Side-chain substitutions in an antibody Fv modelled against a monooxygenase

The target was an antibiotic biosynthesis monooxygenase from Bacteroidota: MDIFVKTITENMENKYLLHGRLTAKPGHKEVLADILIQASQLVSTAKGCKLYTVSHDKDDANSVYVTEIWENKDDHDNSLKVEGVRELIMKAMPILDGQPTKGQELEILGGTGI

The starting Fv, numbered sequentially along each chain, was: VH: QVQLVQSGAELKKPGSSVKVSCKASGYTFTDYYMNWVKQAPGQGLEWIGRIDPYDGDTHYNQDFKDKATLTVDKSTNTAYMELSSLRSEDTAVYYCARSSLGALADWGQGTLVTVSS VL: DIQMTQSPSTLSASVGDRVTITCKASENVRRLLSWYQQKPGKAPKLLIYGANRLQTGVPSRFSGSGSGTDFTLTISSLQPDDFATYYCGQDKSKPRTFGQGTKVEVK

The site comprised two helical stretches of the target, D34 to T45 and K81 to K91, the latter interrupted by a loop carrying E83 and G84. VL faced mainly the first stretch and VH the second. All structures and binding outcomes here were computed predictions, not measurements. Each candidate was compared with the parent sequence, meaning the best design up to that point.

The first candidate carried VL R53K and was predicted to be a far weaker binder. In CDR-L2, R53 had formed a salt bridge with target D34 and lain against target Q38. With lysine, no reliable complex was obtained. The charge was conserved, so the reach or broad guanidinium group of arginine probably mattered.

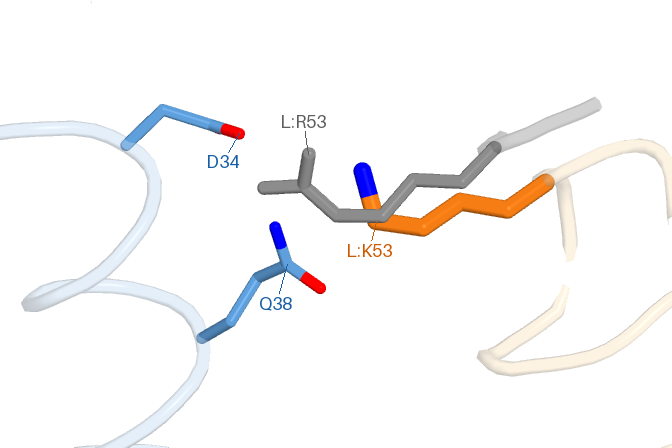
VL R53K near target D34 and Q38, with the old side chain gray, the new one orange and target residues blue. Only one of the repeated predictions is pictured each time, with dashes for its possible hydrogen bonds; the discussion ignores those that don't recur across predictions.

VH S99I, in CDR-H3, made the Fv much less sticky toward the target in the model. Serine had rested against target E83 and hydrogen-bonded to it. Isoleucine, which gave no dependable binding arrangement, lacks the hydroxyl and may have crowded the carboxylate.

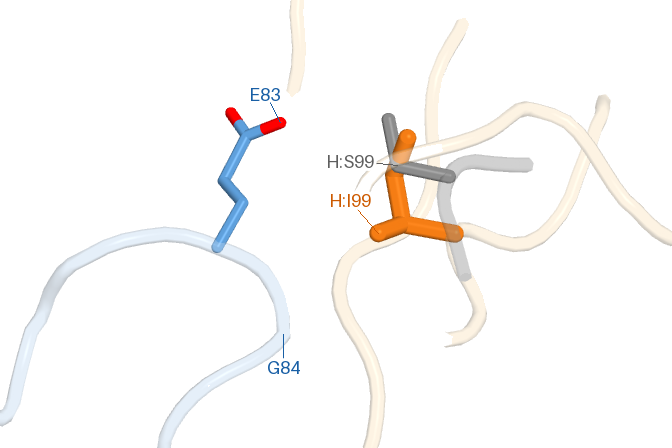
VH S99I beside target E83 and G84.

Predicted binding after VH N35L, VL R31G and VL L32A together was far weaker. VH N35 had only grazed target E83, VL R31 target Q41, and VL L32 target Q41, L42 and T45. Such light contacts did not explain why the complex became uncertain, and no single substitution could be blamed.

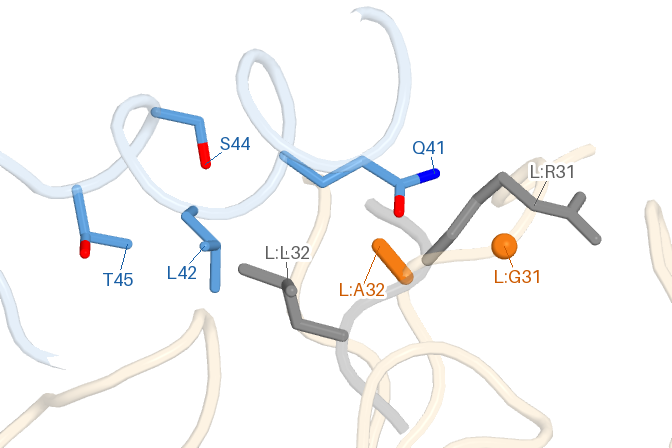
VL L32A and R31G near target Q41, L42, S44 and T45.

VH D31Q appeared to improve modelled binding. The CDR-H1 aspartate had made no consistent contact, whereas glutamine packed against target M90, and VL K92 also settled against target T45. A longer, neutral side chain plausibly suited the nonpolar methionine better. This candidate became the parent sequence.

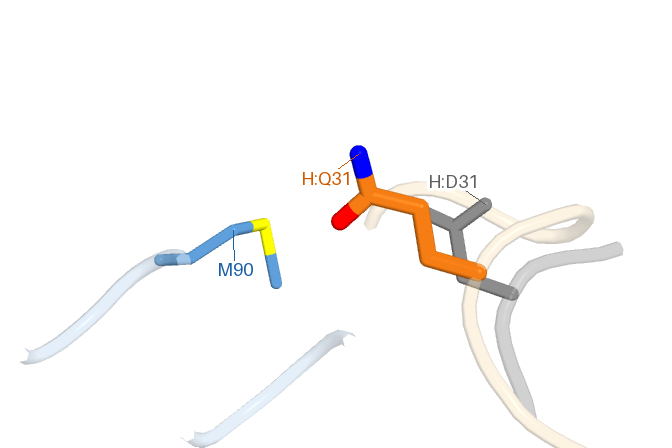
VH D31Q beside target M90.

Following VL R30K, predicted binding was essentially unaltered. Either residue at this CDR-L1 position leaned on target S44, suggesting that both long basic side chains could serve, although VL K92 lost its packing on target T45. The parent sequence was kept.

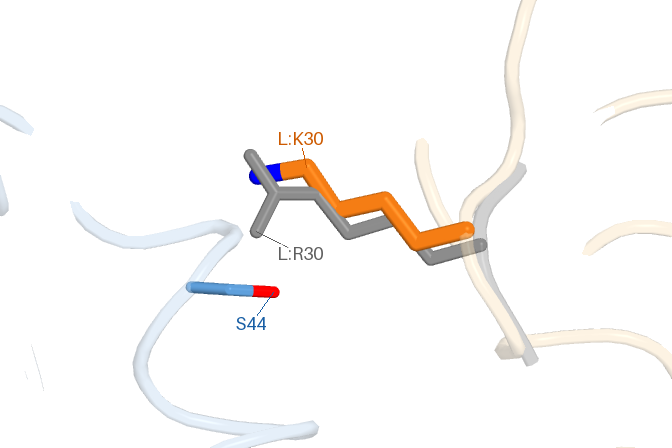
VL R30K beside target S44.

For the combination of VH R50M, VH S100H and VL R30K, predicted affinity was higher. VH M50 brushed target E83, where arginine had made no lasting contact, and VH H100 only skimmed target E87, to which serine had hydrogen-bonded. VL K30 now hydrogen-bonded to target S44, and VH D57 gained a salt bridge with target K81. Packing of VH L101 on target E87 and VL K92 on target T45 was lost. Since VL R30K alone had been neutral, the VH changes probably contributed, but their effects could not be separated. All three were carried forward.

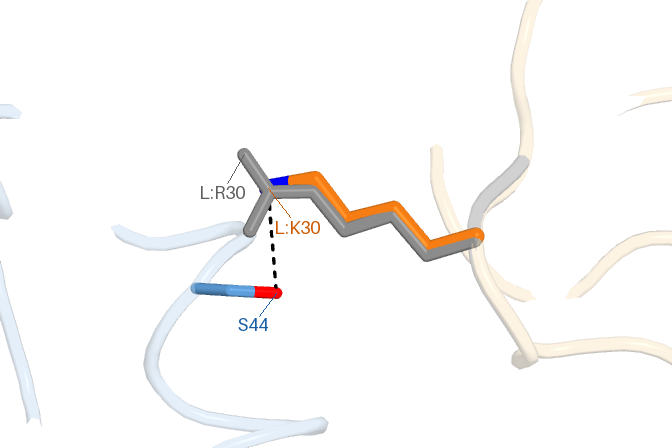
VL R30K, one of the combined substitutions, beside target S44.

A candidate with VH Y32F, VL K92N and VL K94S was predicted to be neither stronger nor weaker, and was set aside. VH F32 covered target E87 as tyrosine had, and VL N92 touched target T45 as lightly as lysine had. VL S94 gave up a salt bridge with target E83, and VL K30 lost its hydrogen bond to target S44. These losses may have been offset by a new backbone hydrogen bond from VH Q31 to target R86 and closer packing of VH M50 on target E83.

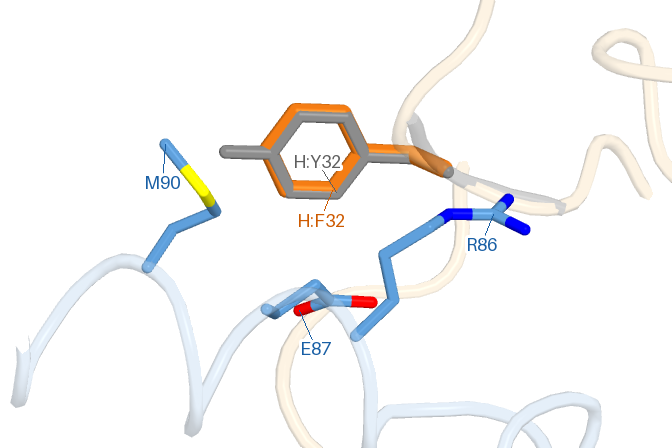
VH Y32F near target R86, E87 and M90.

VL R31K left the modelled Fv no more or less sticky. Both side chains just reached target Q41, so little seemed to depend on the choice between them. The VH Q31 backbone bond to target R86 appeared again, but the parent sequence stood.

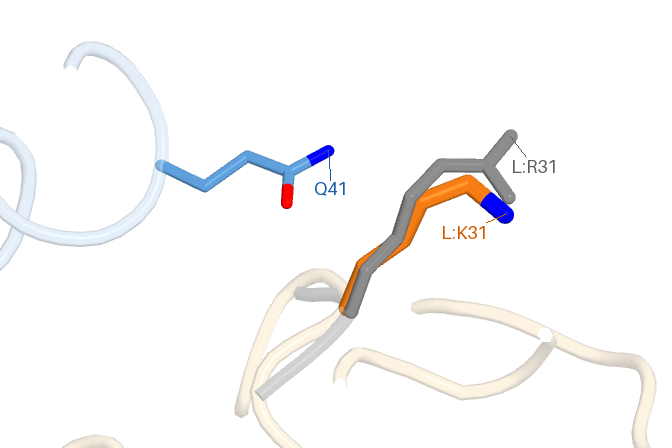
VL R31K beside target Q41.

Predicted binding after VH G102N was weaker. The CDR-H3 glycine had made glancing contact with target L42, E83 and G84, while asparagine pressed against L42 and E83. More contact was thus no benefit, perhaps because a polar amide suited the leucine poorly or the loop needed glycine's conformational freedom.

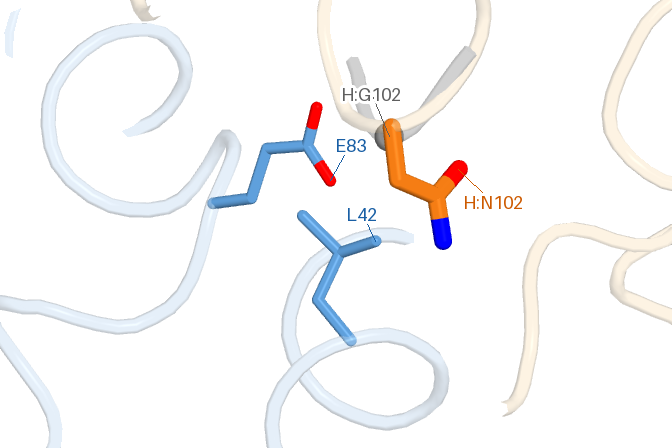
VH G102N beside target L42 and E83.

VL R96Q appeared to impair modelled binding severely. The CDR-L3 arginine had formed a salt bridge with target E83, whereas the shorter, neutral glutamine held no stable contact. The bridge between VH D57 and target K81 also disappeared. New contacts from VH H100 and L101 to target E87, and from the VH G102 backbone to target E83, did not compensate, suggesting that charge pairing was central here.

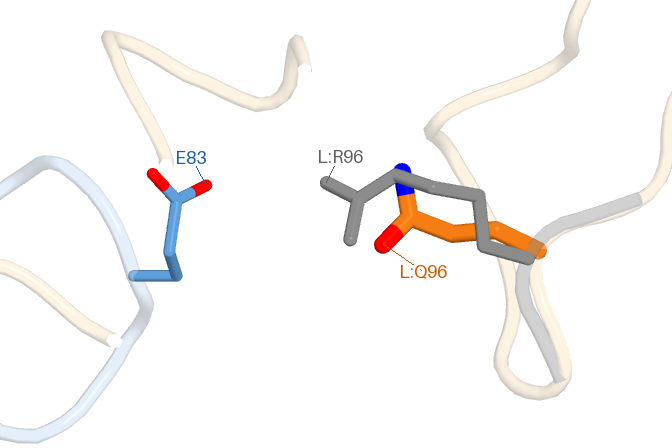
VL R96Q near target E83.

Following VH D52R, predicted binding was greatly reduced. In CDR-H2, D52 had formed salt bridges with target K81 and R86. Arginine presumably brought bulk and repulsion to this basic patch, and the model found no convincing placement for the Fv.

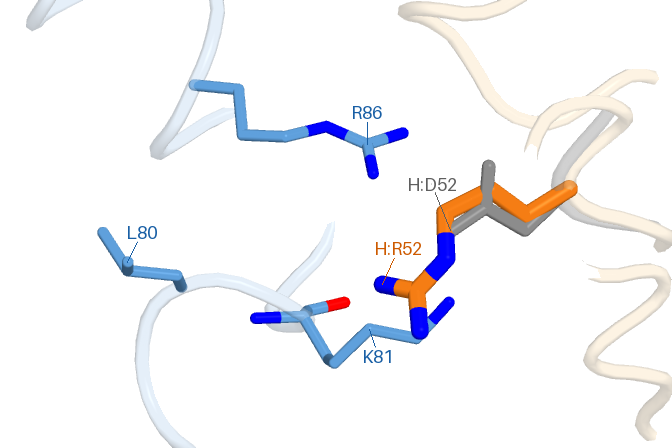
VH D52R, overlaid on the parent complex, near target L80, K81 and R86.

With VH M50Y, VH L101F and VL L32N, predicted affinity was far lower. VH Y50 packed more closely on target E83 than methionine had. VH F101 kept leucine's backbone hydrogen bond to target E87 and its packing on L88, and also reached target K91. VL N32 traded firm packing on target Q41 for faint contacts with Q41, L42, S44 and T45. Elsewhere, VH N35 bonded to target E83 and VL K92 met target T45, while VL K30 lost its bond to target S44. Crowding by the rings or loss of the VL leucine could have been responsible, but the contacts did not settle it.

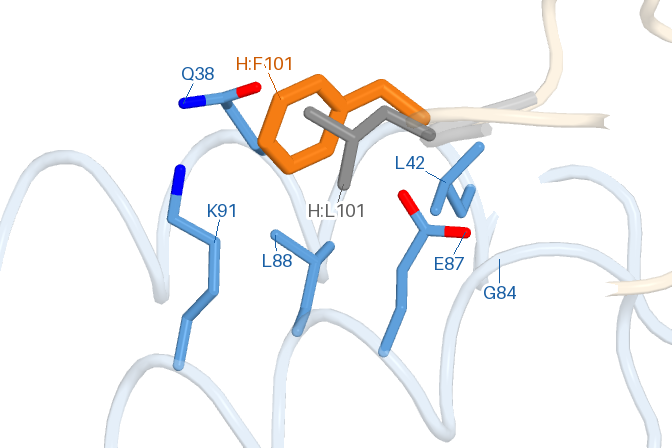
VH L101F among target Q38, L42, G84, E87, L88 and K91.

The candidate combining VH D57Y, VH S99F and VL L32H was predicted to be a much weaker binder. The replaced residues had supplied, respectively, a salt bridge to target K81, a hydrogen bond to target E83 and packing on target Q41. With rings at all these positions, no credible complex emerged, and any of them might have been the cause.

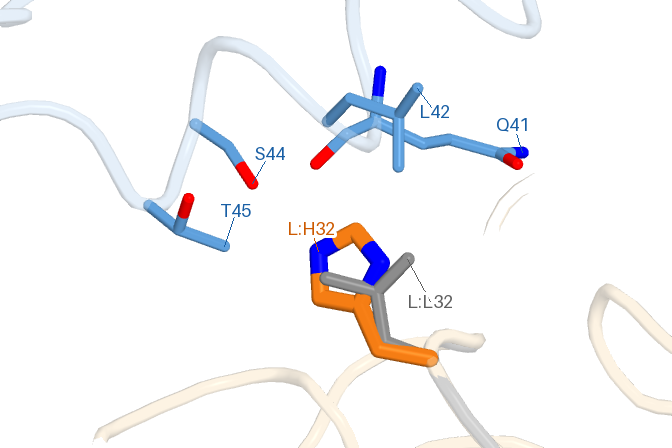
VL L32H, overlaid on the parent complex, near target Q41, L42, S44 and T45.

VL K30I, L32V and R96Y together rendered the Fv far less sticky in the model. Isoleucine could not reproduce the side-chain hydrogen bond to target S44, valine shortened the residue lying on target Q41, and tyrosine removed the charge paired with target E83. The binding mode became uncertain. Given the result for VL R96Q, the lost charge was a likely contributor.

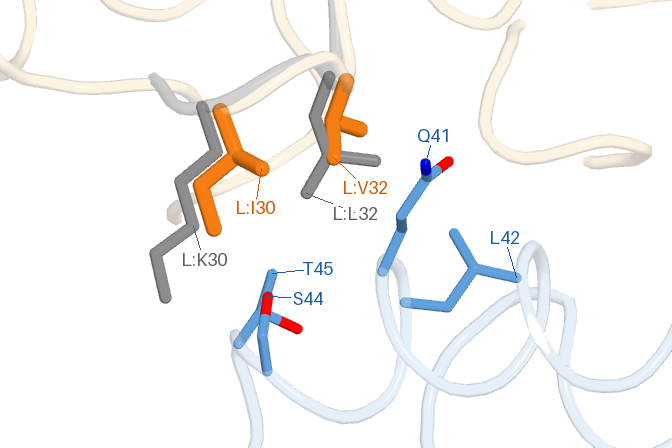
VL L32V and K30I, overlaid on the parent complex, near target Q41, L42, S44 and T45.

Predicted binding after VH A105G was stronger. Neither residue at this CDR-H3 position made regular contact with the target, yet VH N35 gained a hydrogen bond to target E83, VH M50 packed against E83, and VH S99 shifted its hydrogen bond to target E87. Removing the methyl group may have let the loop settle differently. This became the parent sequence.

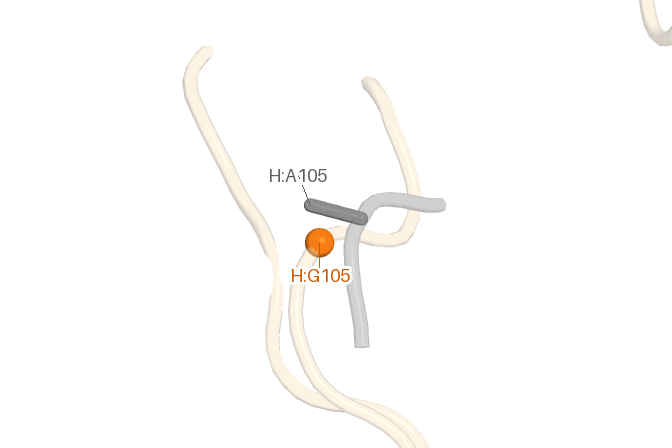
VH A105G, with no target residue near enough to be shown.

VH Y32F, now on its own, appeared to have no effect on modelled binding and was not retained. Both rings lay against target E87, implying that the tyrosine hydroxyl added little.

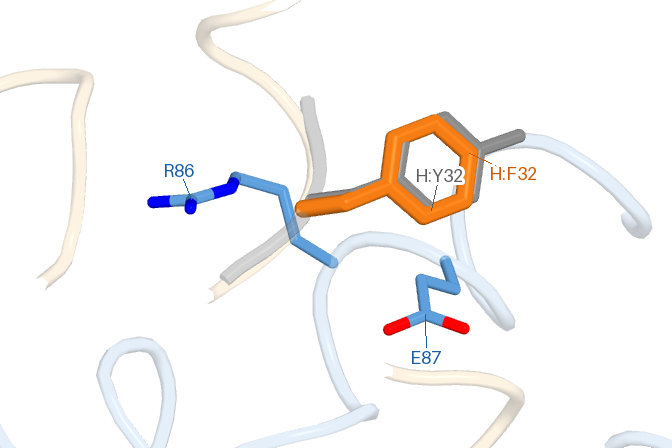
VH Y32F near target R86 and E87.

Following VH S99Y, predicted binding was sharply reduced. Serine had packed on target E83 and hydrogen-bonded to target E87; tyrosine lay against E83 and G84 without that bond. Although VH H100 gained a hydrogen bond to target E87, VH L101 lost its packing on target E87 and L88, and VL K30 its bond to target S44. As with isoleucine and phenylalanine, the position seemed to lack room for a large side chain.

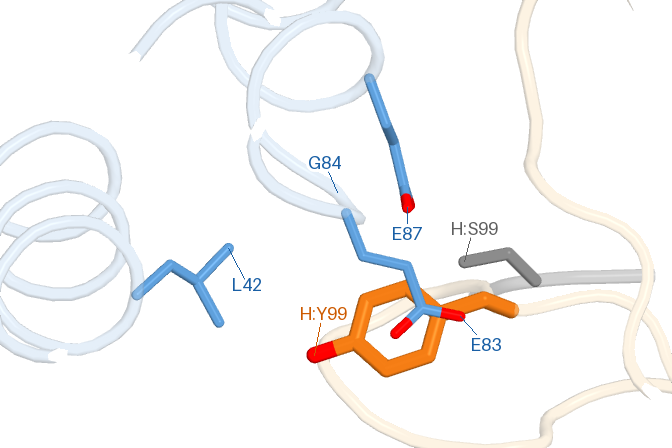
VH S99Y among target L42, E83, G84 and E87.

The best design carried VH D31Q, R50M, S100H and A105G with VL R30K. It had a confidently modelled interface and was predicted to bind far better than the starting Fv: VH: QVQLVQSGAELKKPGSSVKVSCKASGYTFTQYYMNWVKQAPGQGLEWIGMIDPYDGDTHYNQDFKDKATLTVDKSTNTAYMELSSLRSEDTAVYYCARSHLGALGDWGQGTLVTVSS VL: DIQMTQSPSTLSASVGDRVTITCKASENVKRLLSWYQQKPGKAPKLLIYGANRLQTGVPSRFSGSGSGTDFTLTISSLQPDDFATYYCGQDKSKPRTFGQGTKVEVK

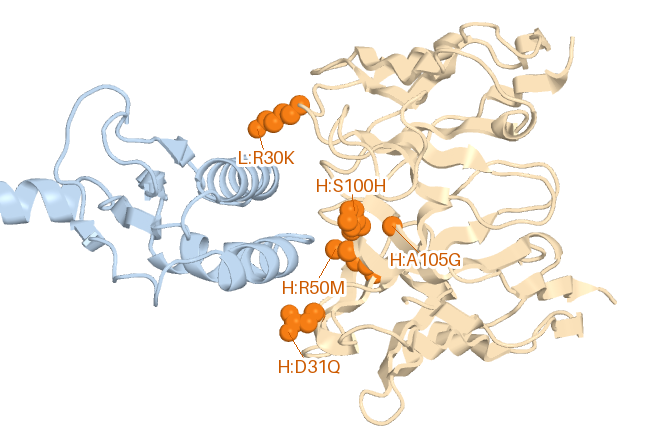
The final complex, with the target pale blue, the Fv pale orange and side chains that differ from the start as orange spheres.

Overall, the predictions favored complementary charges: arginine at VL 53 for target D34, arginine at VL 96 for target E83, and aspartate at VH 52, supported by VH D55 and D57, for the basic patch of target K81 and R86. They also favored small residues in CDR-H3, with serine at VH 99 and glycine at VH 102 and 105. Packing came from glutamine at VH 31 on target M90, either aromatic tested at VH 32 on target E87, and leucines at VH 101 and VL 32 on target L88 and Q41, although these leucines were changed only in combinations. VL 30 and 31 accepted lysine or arginine. The changes to avoid were lysine at VL 53, loss of charge at VL 96, charge reversal at VH 52, and added bulk at VH 99 or 102 beside target E83.